# Replacing residues in a nanobody against a phage gp6-like head-tail connector protein

Target, phage gp6-like head-tail connector protein: MKASELKAADLAGYLRIEPDDLDKTETVMLEAFLNAARNYAQNYTGQTIERLDPHEDVAIAVLCLAGDLYTNRDMYTQLKGTGNSVQNQTVRSILNMYCVNFVPGESELLGEEEG

Starting nanobody, numbered sequentially: QVQLAETGGGLVQPGGARTLSCAASESVSNFIISGWYRQAPGKPRELVAEIYINDYTNYGDSLKGRFTISRDNAANTVNLQMNNLAPEDTALYYCNALVFDRSGKGLYWGQGTQVTVSS

A model of the two together, with the target as the first chain:
């Protein structure tokens, strides 16, 4: 499973959405969320998504990020949801391992910065 | 951290039109979801319109056709065109944006702009 090759159907499967419940509008939306998640992973690690493809856990991180966007797409109902401005800890742990010039322990120093 | 500022509110006659603008401190082209909400006195805040990064739009019930959301990358605003306004459209209108920033996923709100439709 490669992060660069994930499709709306893969995200729908991750979210347990029945394939027959995917219309064209939903498919376009899921693809947009996957692209946003891939862009985030690239920016976070400093690597292209293709360079991250050998790492299947990165594909899981992309699914987690895109799935979170989908679950929280109704912004009114999610006004008080956890994780606003706070990155998913599992995603951060995965992506930290693949940052350019990663040094064990360095992610703890970088993770101490608050936005 | 994203700062959002609404403008364009004020008093409008019934049947009139108004454009609300949401100016942002970050590029609106990076907003995963952005939108307009409104809150009338004594009522919960409700969705008016939202626009996704891929230009898909969604509207609150009964507002489709009268209200149009758009993104203006040159002005760096998210805009709400409101037509055929009625007293029931009187509310405090808020913009918001969902983005990935350095801290991860963030949801940001403006302070709101009042739209009052005279009865």
């Amino acid at each position: 499973m490669k992060a660069s090759e994930l499709k709306a159907a893969d995200l729908a499967g991750y979210l347990r959405i029945e394939p027959d419940d995917l219309d064209k509008t939903e498919t376009v939306m899921l693809e947009a969320f996957l692209n946003a998640a891939r862009n985030y992973a690239q920016n976070y690690t400093g690597q292209t998504i293709e360079r991250l493809d050998p790492h299947e856990d990165v594909a899981i991180a992309v699914l987690c990020l895109a799935g979170d966007l989908y679950t929280n797409r109704d912004m009114y109902t999610q006004l008080k949801g956890t994780g606003n401005s706070v990155q998913n800890q599992t995603v951060r742990s995965i992506l930290n391992m693949y940052c350019v010039n990663f040094v064990p322990g360095e992610s703890e120093l970088l993770g101490e910065e608050e936005g | 951290q994203v700062q959002l500022a609404e403008t364009g509110g004020g008093l409008v006659q019934p049947g009139g039109a108004r454009t609300l603008s949401c100016a942002a401190s970050e590029s609106v082209s990076n907003f995963i979801i952005s939108g307009w909400y409104r809150q009338a006195p004594g009522k919960p805040r409700e969705l008016v319109a939202e626009i996704y990064i891929n230009d898909y739009t969604n509207y609150g019930d009964s507002l489709k056709g009268r209200f149009t959301i758009s993104r203006d990358n040159a002005a760096n605003t998210v805009n709400l065109q409101m037509n055929n306004l009625a007293p029931e459209d009187t509310a405090l209108y808020y913009c918001n944006a969902l983005v990935f920033d350095r801290s991860g996923k963030g949801l940001y709100w403006g302070q709101g702009t009042q739209v009052t439709v005279s009865s």

All structures and effects on binding described here come from computation, not from experiment.

## N54->I/S103->H

In the binder's CDR2, N54 hydrogen-bonds to the backbone of target V28 and packs against A32. In CDR3, S103 forms a backbone-to-backbone hydrogen bond with target Q87. From what the model says, N54->I/S103->H likely diminishes binding relative to the starting design, which remains the baseline. No reliable pose emerges. Isoleucine cannot supply asparagine's side-chain hydrogen bond, though either replacement could be responsible.

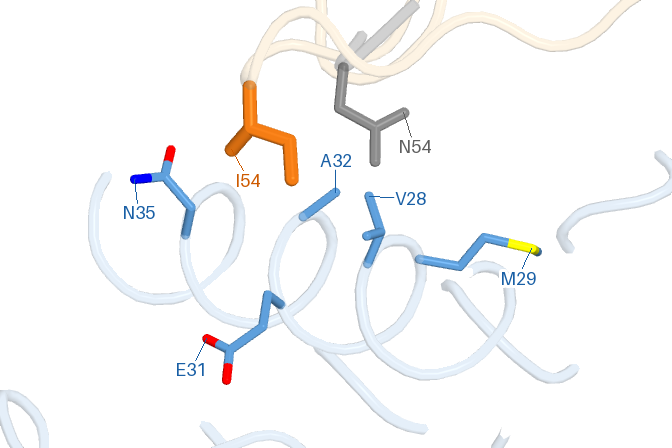
Close-up of N54->I, with the old side chain gray, the new one orange, and target V28, M29, E31, A32 and N35 blue. Throughout, dashed lines are the polar contacts of just the one model drawn; a bond that most other predictions lack is treated as absent in the text.

## G104->S

G104 in CDR3 only grazes target Y40 and Q87. With G104->S, the candidate is predicted to bind more weakly than the baseline. The model cannot place it confidently. The loop may need glycine's small size or backbone freedom here.

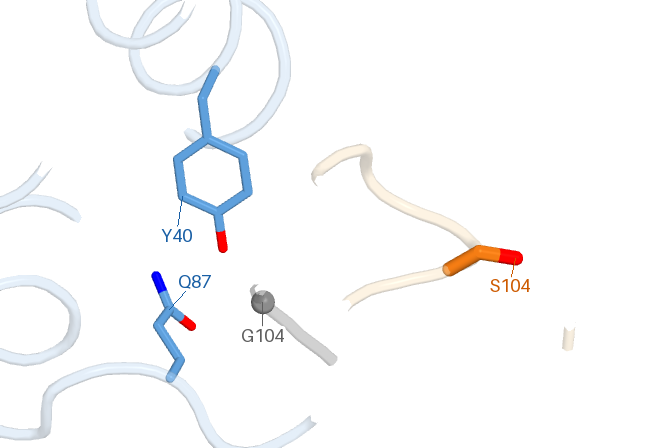
G104->S laid onto the earlier design's pose, beside target Y40 and Q87.

## K105->P

K105 in CDR3 forms a salt bridge with target D68 and packs against L69. Per the model, K105->P probably enhances recognition of the target, so it becomes the baseline. The pose shifts, and P105 rests on target L65 and L69. The backbones of binder R102 and S103 gain hydrogen bonds to target Y40 and R92, respectively, while binder L107 leaves target M75. Proline may hold the loop in a shape worth more than the salt bridge.

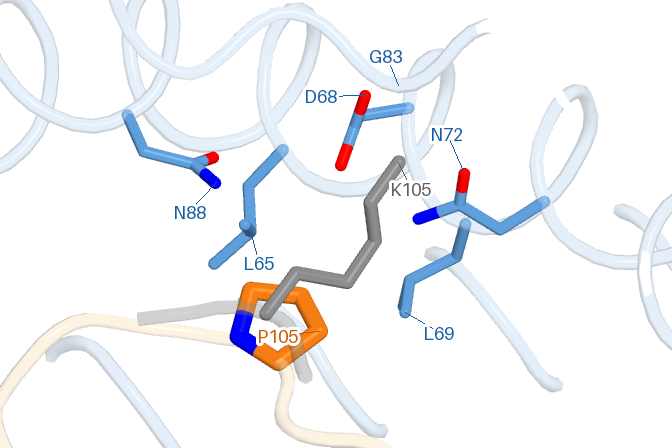
K105->P with target L65, D68, L69, N72, G83 and N88.

## S103->V/G106->E

The backbone of binder S103 now bonds to target R92, while G106, also in CDR3, has no lasting contact. S103->V/G106->E improves predicted affinity, and both replacements carry forward. V103 keeps the hydrogen bond and adds packing against R92, whereas E106 merely brushes target G81, T82 and G83. The added packing is a plausible cause, but the effects are not separated.

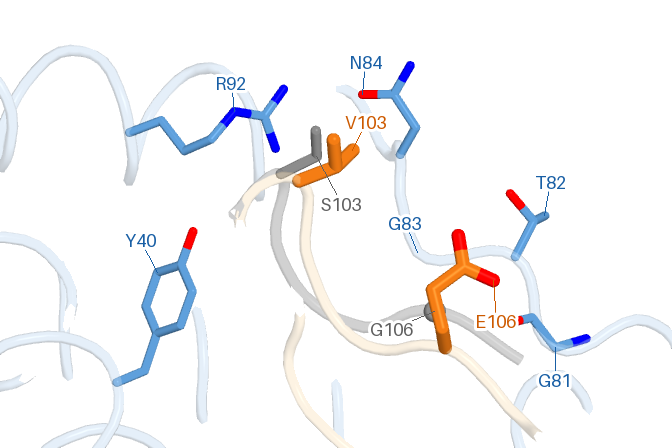
S103->V/G106->E with target Y40, G81, T82, G83, N84 and R92.

## I33->M

I33 in CDR1 packs against target F33 and R73. In this binder, I33->M sharply reduces predicted binding and is dropped. M33 touches target T77 instead, and binder Y52 loses its hydrogen bond to target R73. Compact, branched isoleucine seems to fill this spot better than long, flexible methionine.

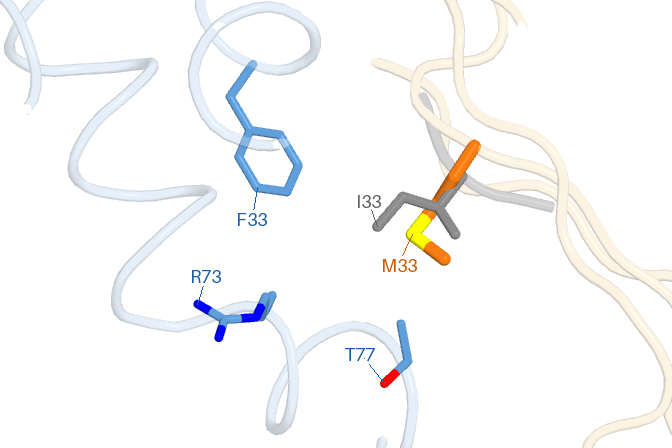
I33->M with target F33, R73 and T77.

## L98->V/R102->E

In CDR3, L98 leans on target Y76, and the backbone of R102 bonds to target Y40. With L98->V/R102->E, the candidate is expected to bind far more loosely than the baseline. It has no dependable pose. Shortening position 98 or reversing the charge at 102 could each unsettle the loop.

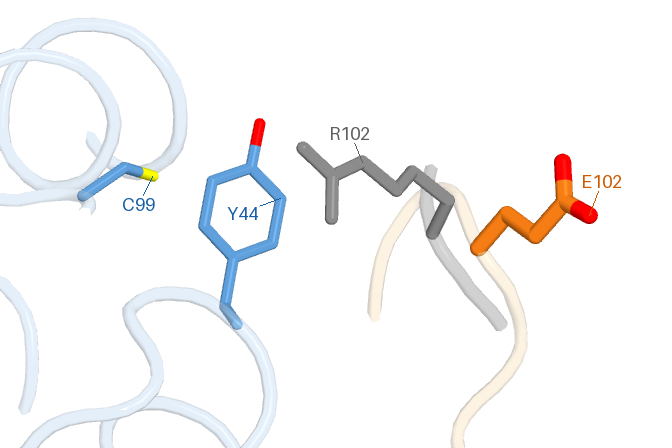
R102->E with target Y44 and C99.

## R102->Y/L107->R

Binder R102 has its backbone bond to target Y40, and L107 in CDR3 packs against target T77. From what the model says, R102->Y/L107->R likely diminishes binding greatly. The pose shifts: Y102 packs on target Y44 and takes a backbone bond to R92, and R107 bonds to the backbone of target N72. Binder Y52, L98 and V103 lose their links to target R73, Y76 and R92, respectively, which may outweigh the gains.

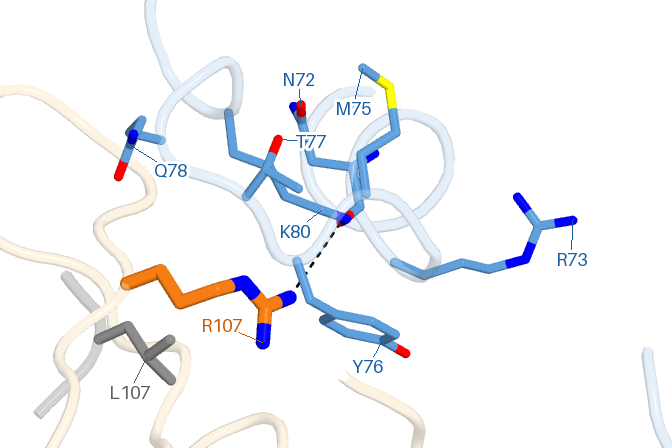
L107->R with target N72, R73, M75, Y76, T77, Q78 and K80.

## V103->R/P105->Y

Binder V103 bonds to and packs against target R92, while P105 lies against target L69, Y76 and G83. The V103->R/P105->Y candidate is modelled as binding much more weakly than the baseline. Y105 packs on target L65, L69 and Y76 and hydrogen-bonds to D68 and Y76, but R103 hardly reaches R92. Repulsion between the arginines, or the loss of proline's rigidity, may be the cost.

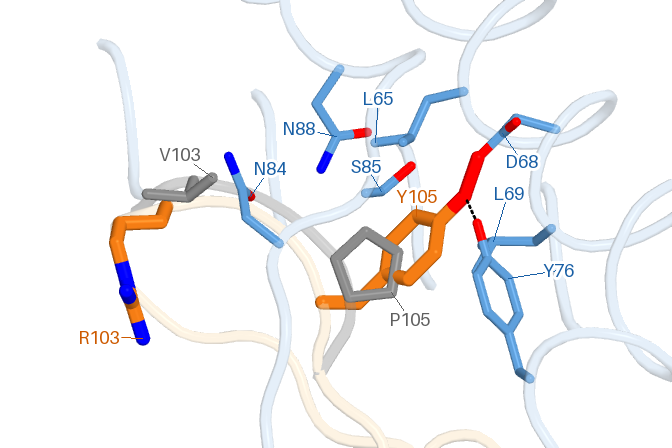
V103->R/P105->Y with target L65, D68, L69, Y76, N84, S85 and N88.

## V103->Y/P105->S

Again, binder V103 starts against target R92, and P105 against target L69, Y76 and G83. Per the model, V103->Y/P105->S probably impairs recognition. The backbone of Y103 bonds to target N88 instead, and S105 hydrogen-bonds to target D68 and N72 while touching L69. In CDR2, I53 leaves target A32 and N54 loses its bond to target V28. The new polar contacts apparently do not compensate.

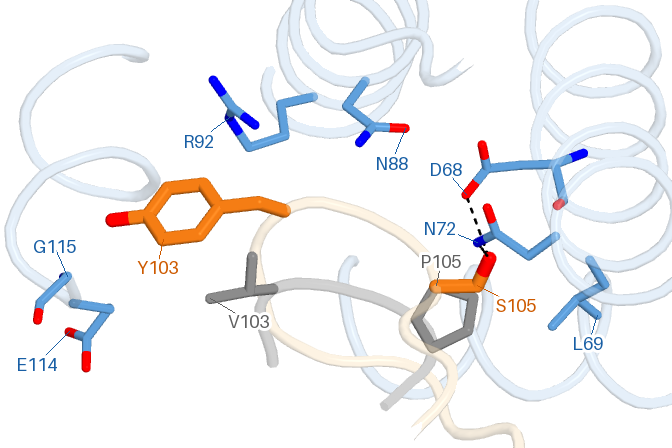
V103->Y/P105->S with target D68, L69, N72, N88, R92, E114 and G115.

## R102->S/P105->L

Binder R102 bonds through its backbone to target Y40, and P105 contacts target L69, Y76 and G83. R102->S/P105->L greatly weakens predicted affinity. No convincing pose is found. Leucine is hydrophobic but lacks proline's backbone constraint, which may matter, as may the missing arginine.

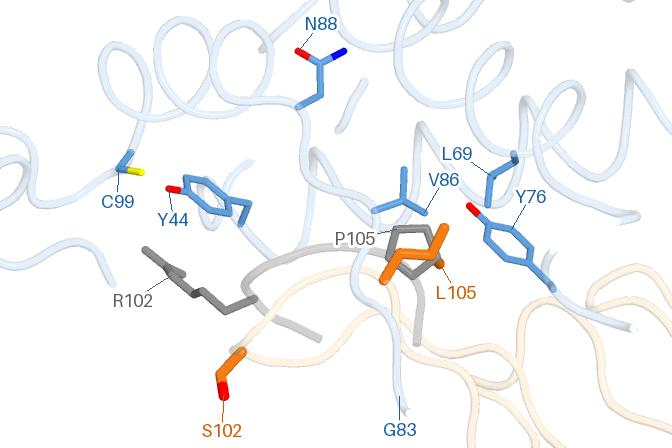
R102->S/P105->L with target Y44, L69, Y76, G83, V86, N88 and C99.

## N54->S/Y56->I

In CDR2, N54 bonds to the backbone of target V28 and touches A32, while Y56 covers target T25 and V28. In this binder, N54->S/Y56->I reduces computed binding. S54 touches V28 without the hydrogen bond, and I56 meets T25 and M29. Binder I32 and I33 lose packing on target A36 and F33, respectively. The smaller side chains may anchor the binder less well along this helix.

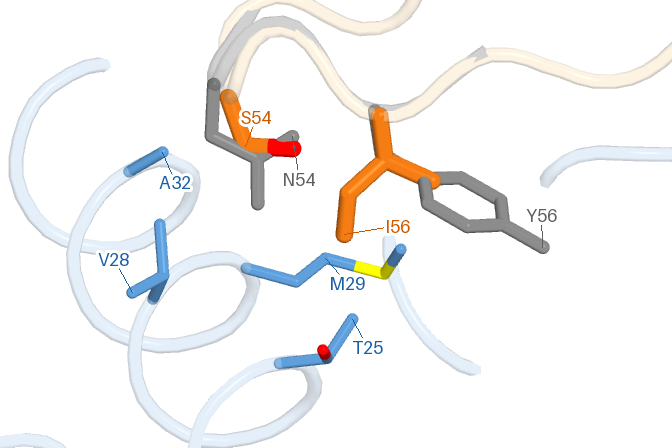
N54->S/Y56->I with target T25, V28, M29 and A32, the old binder laid onto the new pose.

## E50->Y/D101->H

E50 in CDR2 forms a salt bridge with target R73, and D101 in CDR3 skims target Y40. With E50->Y/D101->H, the candidate is expected to hold the target more loosely than the baseline does. It adopts a different pose, with Y50 packing on target M1 and bonding to D10, and H101 making no steady contact. Removing the salt bridge may help dislodge it.

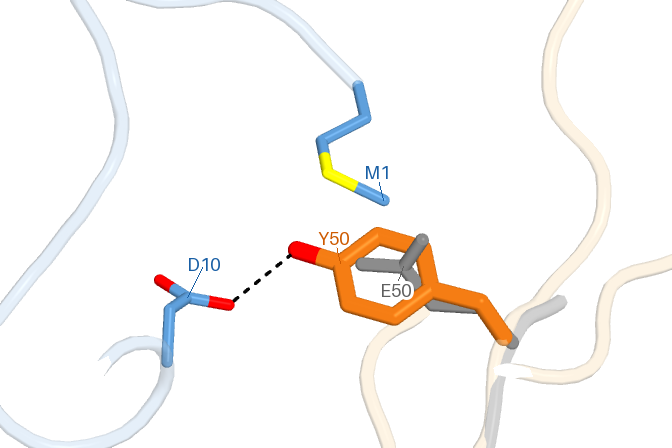
E50->Y with target M1 and D10, the old binder laid onto the new pose.

## I32->L/G104->Q

I32 in CDR1 sits against target F33, A36 and L69, while binder G104 lightly touches target Y40, G83, N88 and R92. From what the model says, I32->L/G104->Q likely diminishes binding by a wide margin. The pose is uncertain. As with G104->S, a side chain at 104 may disturb the loop, and leucine's different branching could add to the loss.

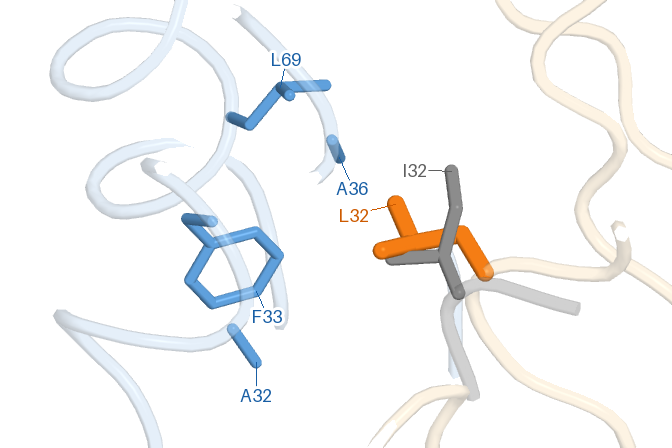
I32->L with target A32, F33, A36 and L69.

## Y56->F/D101->K

Binder Y56 packs against target T25 and V28, and D101 has only glancing contact with target Y40. The Y56->F/D101->K candidate is predicted to bind more strongly than the baseline and takes its place. F56 keeps the ring's contacts and adds target M29, while K101 stays peripheral. A ring without the hydroxyl may suit this largely nonpolar patch, although the charge reversal could also contribute.

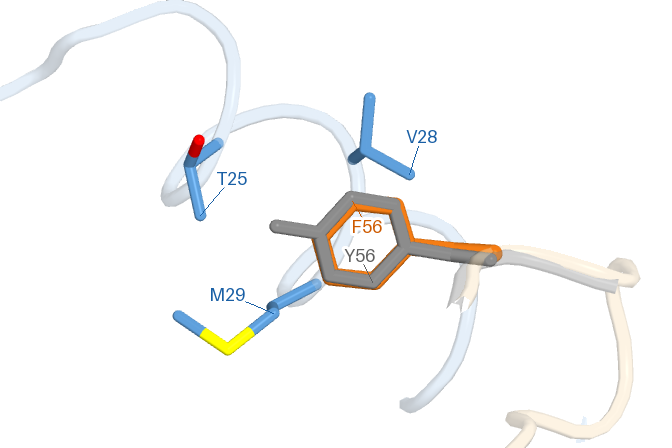
Y56->F with target T25, V28 and M29.

## Y52->I/L98->W

Y52 in CDR2 spans target M29, A32 and F33, and binder L98 rests on target Y76. Per the model, Y52->I/L98->W probably impairs recognition. I52 retains only F33, and W98 meets target N72 instead. Binder I53 and N54 also lose contacts with target A32 and A36 and with V28, respectively. Tyrosine's broad ring may help seat CDR2.

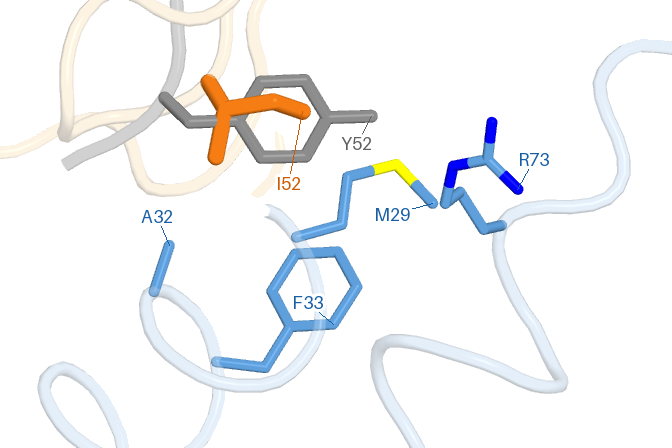
Y52->I with target M29, A32, F33 and R73.

## F56->Y/L107->I

Binder F56 covers target T25, V28 and M29, and L107 touches target T77. F56->Y/L107->I weakens predicted affinity. I107 adds target Y76, but Y56 gives up M29 and binder I53 loses target A36. This fits a preference for phenylalanine at 56, without isolating it.

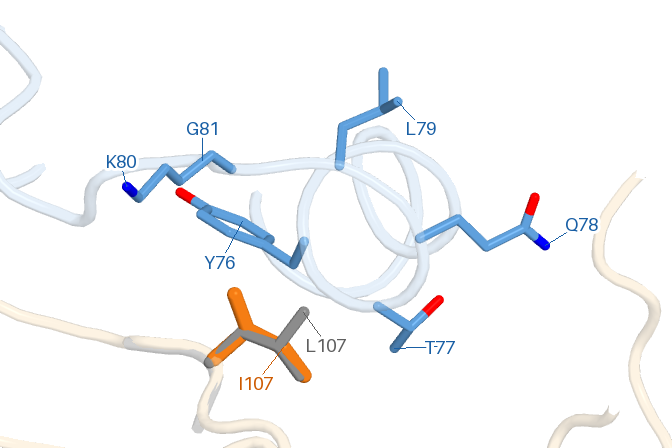
L107->I with target Y76, T77, Q78, L79, K80 and G81.

## F100->T/L107->G

F100 in CDR3 nestles among target A36, Y40, L65 and L69, while binder L107 packs on target T77. In this binder, F100->T/L107->G is predicted to reduce binding severely. The model settles on no clear pose. Both replacements remove hydrophobic bulk, probably leaving these surfaces poorly covered.

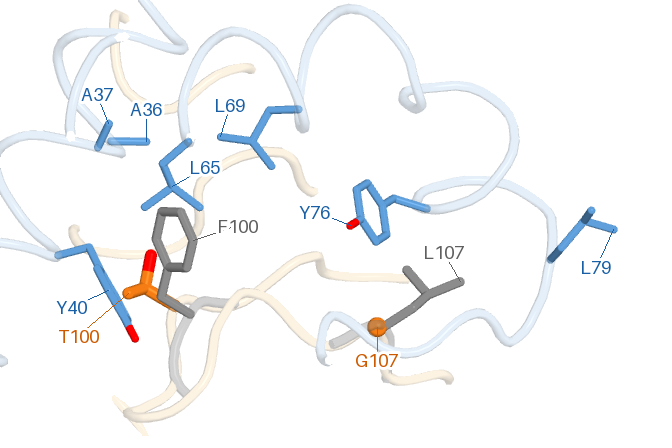
F100->T/L107->G laid onto the earlier design's pose, with target A36, A37, Y40, L65, L69, Y76 and L79.

## R102->M/P105->E

Binder R102 bonds through its backbone to target Y40, and now also packs on Y44 and bonds to that residue's backbone. Binder P105 packs on target L69, Y76 and G83, with a backbone-to-backbone bond to G83. With R102->M/P105->E, the candidate is expected to bind far more loosely than the baseline. The pose shifts and M102 keeps only the Y40 bond. E105 packs on target L69, Y76 and V86 and bonds to Y76, but loses G83. Binder V103 loses its bond to target R92 and L107 leaves target T77, suggesting a wider disturbance of CDR3.

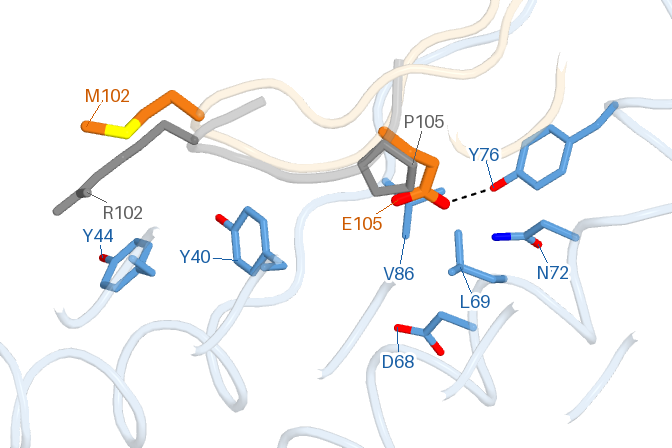
R102->M/P105->E with target Y40, Y44, D68, L69, N72, Y76 and V86.

## The resulting design

The best design carries Y56->F/D101->K/S103->V/K105->P/G106->E. It is predicted to bind far better than the starting nanobody, with moderate confidence in the modelled interface.

Final sequence: QVQLAETGGGLVQPGGARTLSCAASESVSNFIISGWYRQAPGKPRELVAEIYINDFTNYGDSLKGRFTISRDNAANTVNLQMNNLAPEDTALYYCNALVFKRVGPELYWGQGTQVTVSS

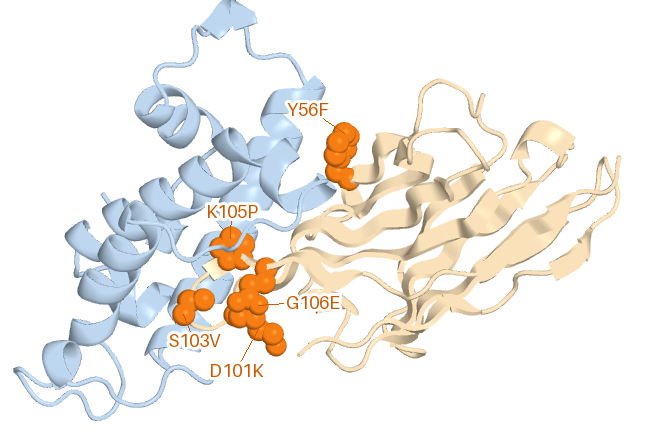
The whole final complex, with the target pale blue, the binder pale orange, and side chains that differ from the start as orange spheres.

## What this target wants

The predictions favor hydrophobic coverage of the target's helices. Binder I32 and F100 cover the patch around target A36 and L69, and branched I33 meets target F33, R73 and T77. Aromatic Y52 and F56, together with I53, line the target helix from T25 to A36, where binder N54 adds a hydrogen bond to the backbone.

In CDR3, they favor proline at 105 against target L69, Y76 and G83, and glycine at 104. They also favor compact valine at 103 against target R92, arginine at 102 beside target Y40 and Y44, and leucines at 98 and 107 against target Y76 and T77. The evidence is clearest for binder I33, G104 and P105, where single replacements isolate an effect. The other preferences rest on contacts and paired replacements.

The predictions argue against methionine at 33, a side chain at 104, shrinking the contacting aromatic residues, and giving up P105 for extra hydrogen bonds. New contacts seem to help most when the surrounding interface stays seated.